# Antibody substitutions against a MoaD/ThiS family protein

The target is a MoaD/ThiS family protein: MALRIKLFGTLAHLAKTHELNIKLEREKPIGEILREYIPNYDKLKDVIIIVNGLRVNEEFLVKEGDEIKVFPVISGG

The starting antibody Fv, numbered sequentially along each chain, is: VH: QVQLQQSGPELVRPGVSVKISCKGSGHSFTDSFIHWVRQSHVKSLEWIGVIDTDSGVTNYNQRFKGKATMTVDKSSSTAYLELARLTSEDSAIYYCSRDDYSDEGLDSYWGQGTTLTVSS VL: DIMLTQSPLSLPVSLGDQASISCRSSQGLYYPGQGNFLEWYLQKPGQSPKLLIYKGSTRASGVPDRFSGSGSGTDFILKISRVEAEDLGVYYCFQTYGLSPTFGGGTKLEIK

Folding the sequences together gives this model.
Amino acid sequence: MALRIKLFGTLAHLAKTHELNIKLEREKPIGEILREYIPNYDKLKDVIIIVNGLRVNEEFLVKEGDEIKVFPVISGG
Amino acid sequence: QVQLQQSGPELVRPGVSVKISCKGSGHSFTDSFIHWVRQSHVKSLEWIGVIDTDSGVTNYNQRFKGKATMTVDKSSSTAYLELARLTSEDSAIYYCSRDDYSDEGLDSYWGQGTTLTVSS
Amino acid sequence: DIMLTQSPLSLPVSLGDQASISCRSSQGLYYPGQGNFLEWYLQKPGQSPKLLIYKGSTRASGVPDRFSGSGSGTDFILKISRVEAEDLGVYYCFQTYGLSPTFGGGTKLEIK
Repeated sequence: MALRIKLFGTLAHLAKTHELNIKLEREKPIGEILREYIPNYDKLKDVIIIVNGLRVNEEFLVKEGDEIKVFPVISGG
Repeated sequence: QVQLQQSGPELVRPGVSVKISCKGSGHSFTDSFIHWVRQSHVKSLEWIGVIDTDSGVTNYNQRFKGKATMTVDKSSSTAYLELARLTSEDSAIYYCSRDDYSDEGLDSYWGQGTTLTVSS
Repeated sequence: DIMLTQSPLSLPVSLGDQASISCRSSQGLYYPGQGNFLEWYLQKPGQSPKLLIYKGSTRASGVPDRFSGSGSGTDFILKISRVEAEDLGVYYCFQTYGLSPTFGGGTKLEIK
């Protein structure tokens, strides 16, 4: 199974897609994946990462079969 | 608008199983996350787990693994919580809640609760 | 599990008073670039919980601005600038930083 990441709002624009499907050889921190695939990810603030329904921080280890949704919060806009 | 309607109260004997339902109405049921939480006089609020209604993927509080099983039926827009091998410690009000994340932030919707009484 | 300790357990007030409710976490709930992993809920008598604050300080939709959340890391405060009758009930903090989310024990806001 691939790792599925749904991207919302500004994240979809930066990545030029609403969904990433990524083959992983092993568990990885979700932050590493987002930095790799989303240009200027580190410049975003108040990012919300949901893995299998739980809000997590960037250090959370994800694996193939996990369902991931990432939202930028409109902070002041 | 989003509404969650839970099944009615349950009075059961110890040792049996029960299945509580949580029916969603409004748009986008399959684009949401359904949490299960219980509330007792002794332990107040306890998080049981969450199910992604799109994929059916679950995440359980370790304390409820083997006790709780969460499922979803997309065709009826209904989430289910099954509780096994009931004891009096399982007597509580069981809530489903729905988290919707969007550009506008987090919206959280709760069912009315289902009272479970386990007694001999 | 991350433990959340609320104080006080009961907070008697007069209508119009300011109220402050504390939530202390056994470990930090802040992550740079994502904020605090803490929510506040109000459960009015006979009702389900309702979300007031998420990320420690962001008001949920429809929540009056007399509610404010503050604090970071391990110490969080919910303030109500002018208590109204509809604000009475039990307030819970809730964390999603750990492997399993946990609730605080609750603070009952009641008329003295």

All structures and binding changes here are computational predictions, not measurements.

1. The first trial is VL G33R, in CDR-L1, where the glycine forms backbone hydrogen bonds with target D46 and V47. The predicted effect is neutral, so the starting design remains the incumbent. Arginine keeps the D46 bond and adds a salt bridge to target E58, but loses the V47 bond and sits near the positive target R35. These gains and costs may cancel.

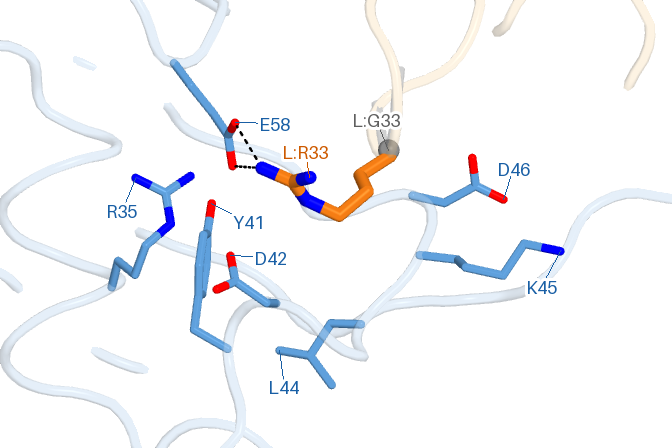
VL G33R near target R35, D46 and E58, with the old residue in gray, the new one in orange and target residues in blue. In every panel, a dashed line is a polar contact in that particular model; the text goes by what most predictions agree on, which may be fewer bonds.

2. VH V57G removes a CDR-H2 side chain that rests against target N52 and E67. The variant ranks higher and becomes the incumbent. Glycine only grazes N52, but VH D52 now packs against that residue, and VH N59 gains a hydrogen bond to the backbone of target V51. Removing the valine probably lets its neighbors settle closer.

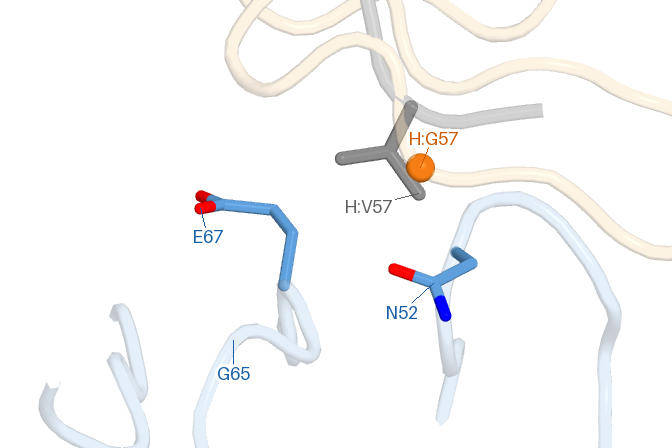
VH V57G beside target N52, G65 and E67.

3. VH D31N/Y101W changes a CDR-H1 aspartate with no lasting target contact and a CDR-H3 tyrosine lying on target I48, I50 and F71. The pair is predicted to bind better, and both substitutions are kept. Tryptophan covers the same hydrophobic strand residues, while asparagine brushes target F8 and K69. The larger ring may fill the patch more fully, though neither substitution is tested alone.

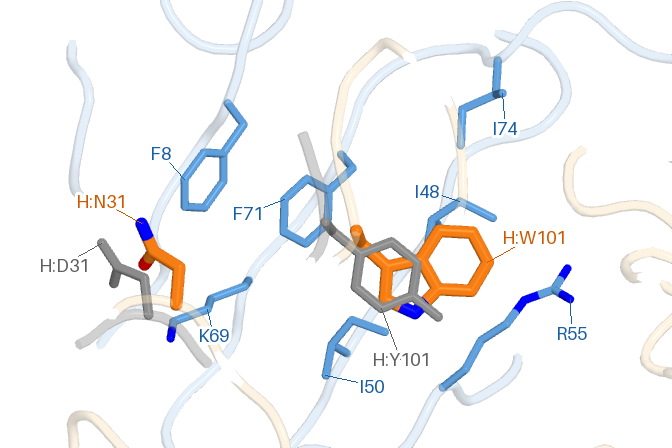
VH D31N/Y101W with target F8, I48, I50, K69 and F71.

4. VH G105N adds a side chain at a CDR-H3 position that makes no consistent contact with the target. It underperforms badly in silico and is dropped. Asparagine finds no partner either, and VL Q34 loses its hydrogen bond to the backbone of target E58. The loop may need glycine's small size or backbone freedom, but the contacts explain little of so large a drop.

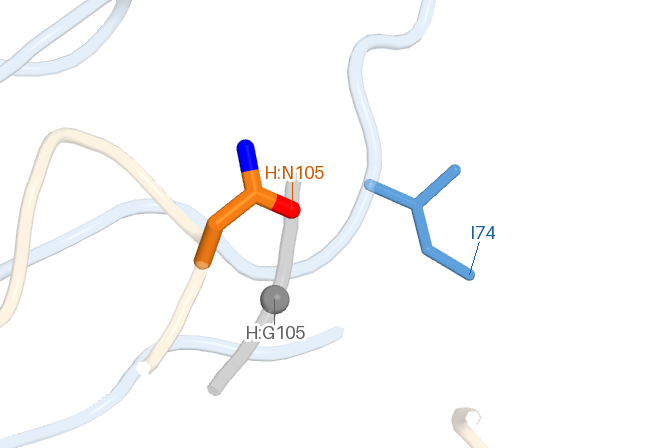
VH G105N with target I74.

5. VH G105E puts an acidic side chain in place of the same noncontacting glycine. The predicted effect is negative, and glycine stays. Glutamate does not engage the target, and the backbone bond between VL G33 and target D46 disappears. With both replacements disturbing CDR-L1 contacts, this position plausibly influences how the loops sit together.

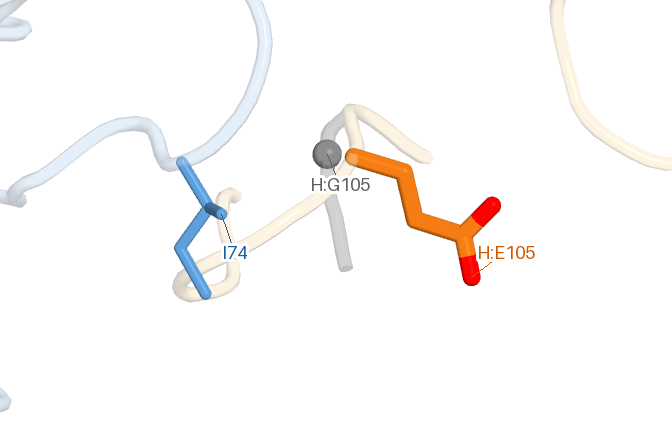
VH G105E with target I74.

6. VL F37L replaces a CDR-L1 ring that lies along target R55, V56 and N57. This variant ranks far lower, leaving the incumbent in place. Its position on the target cannot be predicted reliably, so there are no new contacts to interpret. Leucine is still hydrophobic, but may lack the broad, flat face that suits this target loop.

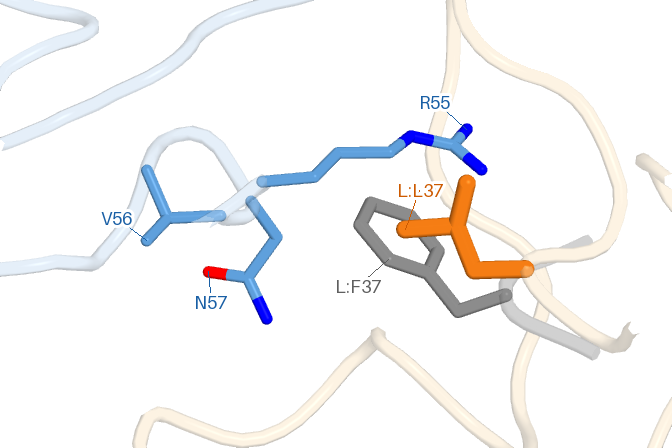
VL F37L laid onto the earlier design's pose, beside target R55, V56 and N57.

7. VL F37V tries a shorter, beta-branched residue in place of that ring on target R55, V56 and N57. It is predicted to bind far worse and is set aside. Again, no dependable arrangement of the complex emerges. Together, these trials suggest that phenylalanine's size or shape matters beyond its hydrophobicity.

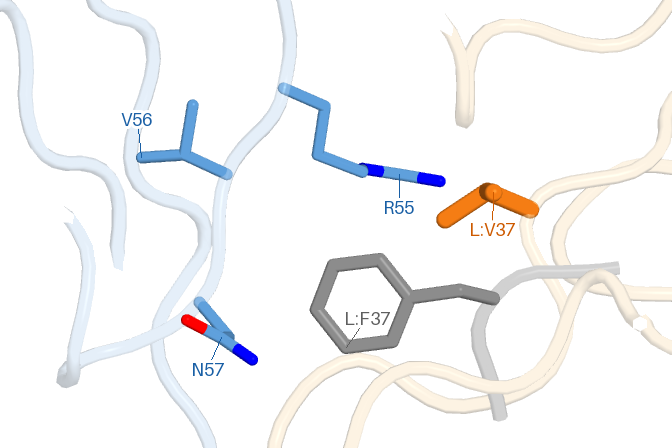
VL F37V beside target R55, V56 and N57.

8. VL Y31T shrinks the CDR-L1 residue that leans on target N57, E58 and E59. The variant underperforms in silico, so tyrosine is retained. The antibody docks differently, with threonine against target P39. The tyrosine ring probably helps hold CDR-L1 over its original site, a span threonine cannot cover.

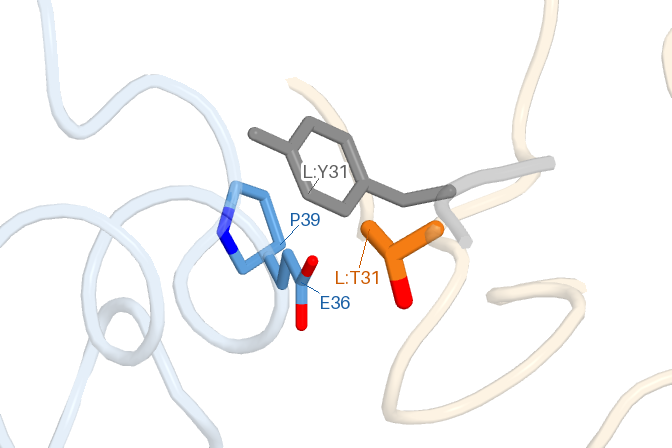
VL Y31T near target E36 and P39, with the old binder laid onto the new pose.

9. VL L99K places a positive charge in CDR-L3, where leucine only skims target L54. The predicted effect is positive, and the lysine joins the incumbent. It touches L54 just as lightly, so the contacts do not explain the gain. A charged side chain may simply suit a position with so little hydrophobic contact.

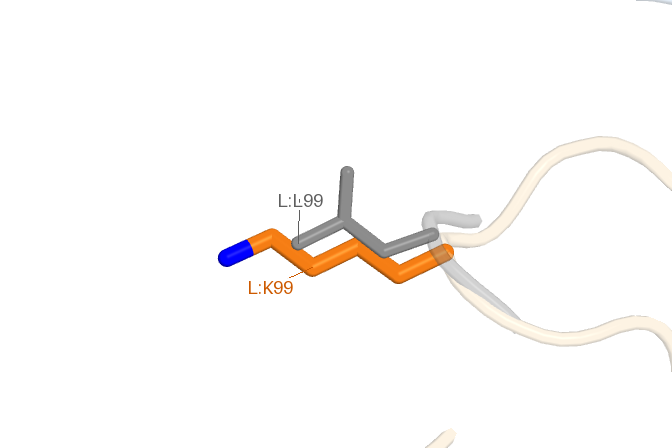
VL L99K, with no target residue close enough to be drawn.

10. This trial combines VH V50L with VL K55I. The CDR-H2 valine sits against target G53 and L54, and the CDR-L2 lysine forms a salt bridge with target D46. The combination ranks far lower, and neither substitution is kept. Leucine retains only L54, while isoleucine trades the salt bridge for contact with target I48. VH F33 and D52 also lose hold of target K69, and D52 leaves target N52. Crowding by leucine, the missing charge or both could be responsible.

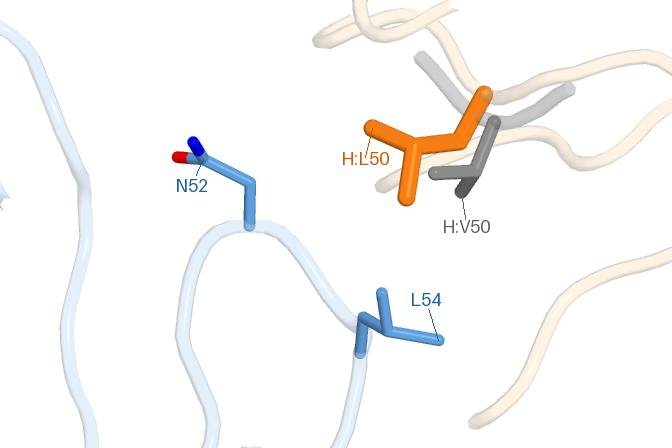
VH V50L near target N52 and L54, with the old binder laid onto the new pose.

11. VL Y31E/G33I/Q34F reworks CDR-L1. Tyrosine covers target N57 to E59, glycine bonds to the backbone of target D46 and V47, and glutamine touches target N57 while hydrogen bonding with R55, V56 and E58. The predicted effect is strongly negative, and the incumbent stands. Isoleucine adds packing against target Y41, D42, L44 and V47, and phenylalanine against target V47, I49 and E58. However, glutamine's side-chain hydrogen bonds are gone, and glutamate, though bonded to the backbone of target E58, lies near its negative charge. The extra packing apparently cannot offset these costs, whose shares remain unknown.

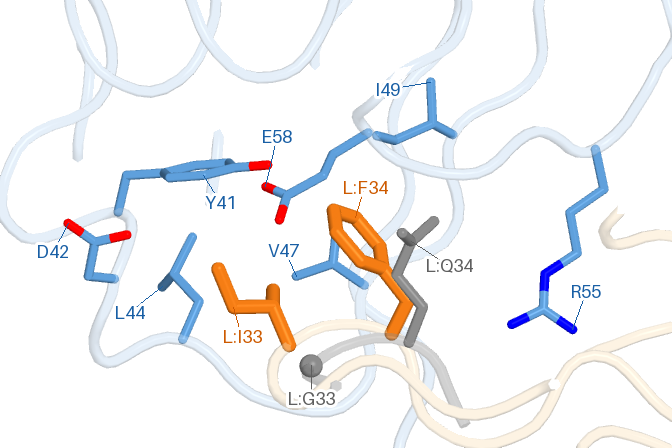
VL G33I/Q34F among target Y41, D42, L44, V47, I49 and E58.

12. VL Y97L swaps out a CDR-L3 tyrosine that makes only glancing contact with target N57 in the incumbent. The variant is predicted to bind much worse and is discarded. Leucine makes similarly faint contact with target I48. Such small differences do not account for the result; the ring may instead support the neighboring antibody loops.

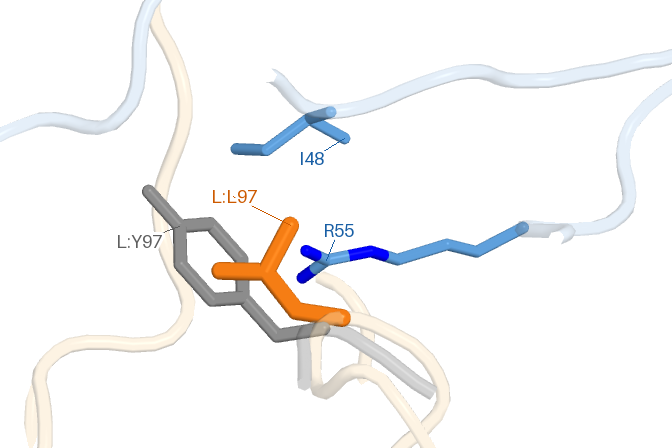
VL Y97L near target I48 and R55, with the old binder laid onto the new pose.

13. VH N59D alters a CDR-H2 asparagine that hydrogen bonds to the backbone of target V51 and N52 and rests on target L54. It ranks far below the incumbent, so asparagine stays. The variant has no reliably predicted placement. Aspartate has nearly the same shape, but its charged side chain cannot donate hydrogen bonds, which likely makes it a poor partner for backbone carbonyls.

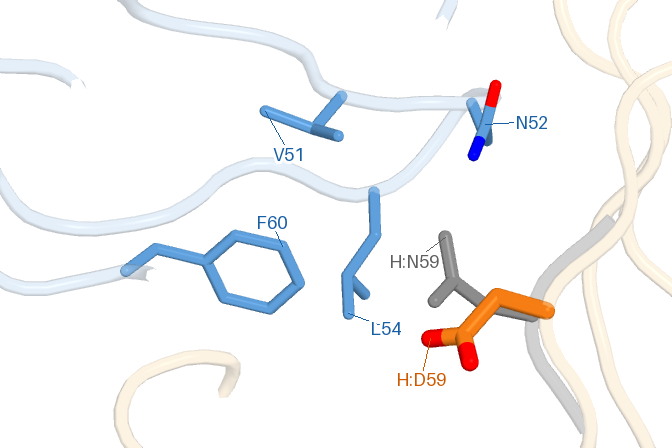
VH N59D laid onto the earlier design's pose, beside target V51, N52 and L54.

14. VH D54A/G105I replaces a CDR-H2 aspartate that forms salt bridges with target K6 and K69, along with the CDR-H3 glycine, which now grazes target V73. The pair underperforms heavily in silico and is not carried forward. Neither new residue holds a target contact, and the antibody shifts. VH W101 leaves target V73, and backbone bonds break between VH D103 and target I74 and between VL G33 and target D46. Lost charge pairing may contribute, but other replacements of this glycine rank lower even on their own.

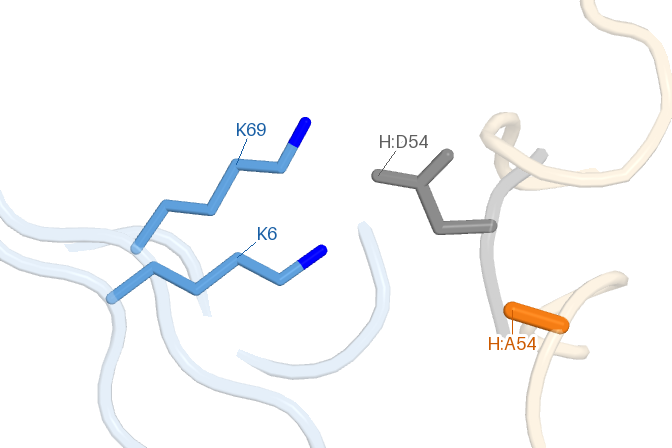
VH D54A with target K6 and K69.

15. VH S55A is combined with VL G33R/T58W. The CDR-H2 serine lies against target E67, the glycine bonds to the backbone of target D46 and V47, and the CDR-L2 threonine has no regular target partner. This set outperforms the incumbent in silico and replaces it. Alanine stays against E67 and adds a hydrogen bond through its own backbone, while tryptophan reaches target D46, V73, S75 and G76. Arginine, still near target R35, keeps the D46 bond, forms salt bridges with target D42 and E58, and bonds to the backbone of target Y41 and L44. The wider footprint probably helps, but no single substitution can take credit, and G33R alone is neutral in the starting design.

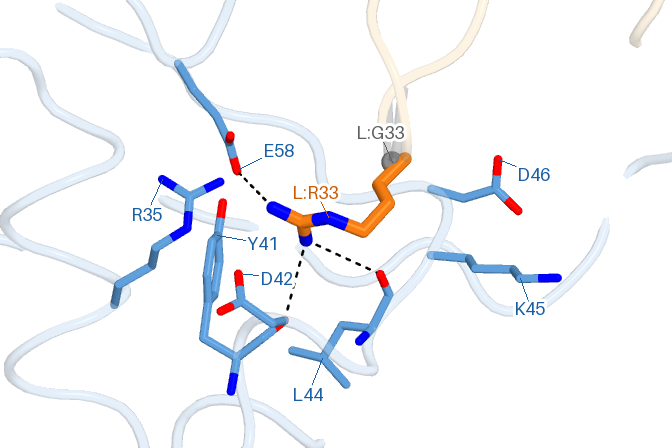
VL G33R among target R35, Y41, D42, L44, D46 and E58.

The best design overall carries VH D31N/S55A/V57G/Y101W and VL G33R/T58W/L99K. It is predicted to bind far better than the start, and its interface is modeled with confidence.

Its sequence is: VH: QVQLQQSGPELVRPGVSVKISCKGSGHSFTNSFIHWVRQSHVKSLEWIGVIDTDAGGTNYNQRFKGKATMTVDKSSSTAYLELARLTSEDSAIYYCSRDDWSDEGLDSYWGQGTTLTVSS VL: DIMLTQSPLSLPVSLGDQASISCRSSQGLYYPRQGNFLEWYLQKPGQSPKLLIYKGSWRASGVPDRFSGSGSGTDFILKISRVEAEDLGVYYCFQTYGKSPTFGGGTKLEIK

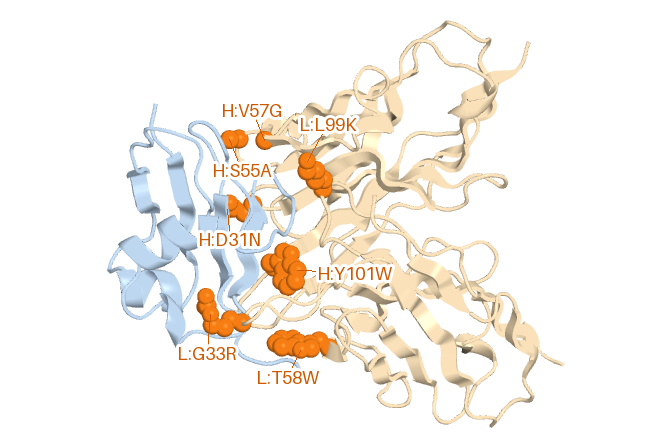
The whole final complex, with the target in pale blue, the antibody in pale orange and side chains that differ from the start as orange spheres.

Against this target, the predictions favor aromatic cover for the hydrophobic strand surface around I48, I50 and F71, supplied by VH W101 and F33. Target L54 nestles among VH W47, VH V50 and VL P101. Along target R55 to E59, the preference is for rings at VL 31 and 37, accompanied by the hydrogen-bonding amide of VL Q34. Another amide, VH N59, suits the backbone of target V51 and N52, with glycine favored nearby at VH 57.

The highest-ranked design also matches charges: VH D52 and D54 face target K69, with D54 also reaching target K6, while VL R33 meets target D42 and E58 and VL K55 meets target D46. VL W58 extends the interface to the target's C-terminal tail, although its separate value is untested.

The predictions argue against shrinking the CDR-L1 rings, putting an acid at VH 59, or making combined changes that give up salt bridges and hydrogen bonds for hydrophobic bulk. They also favor keeping VH G105 and VL Y97 and having lysine at VL 99, even though these residues make little direct contact with the target.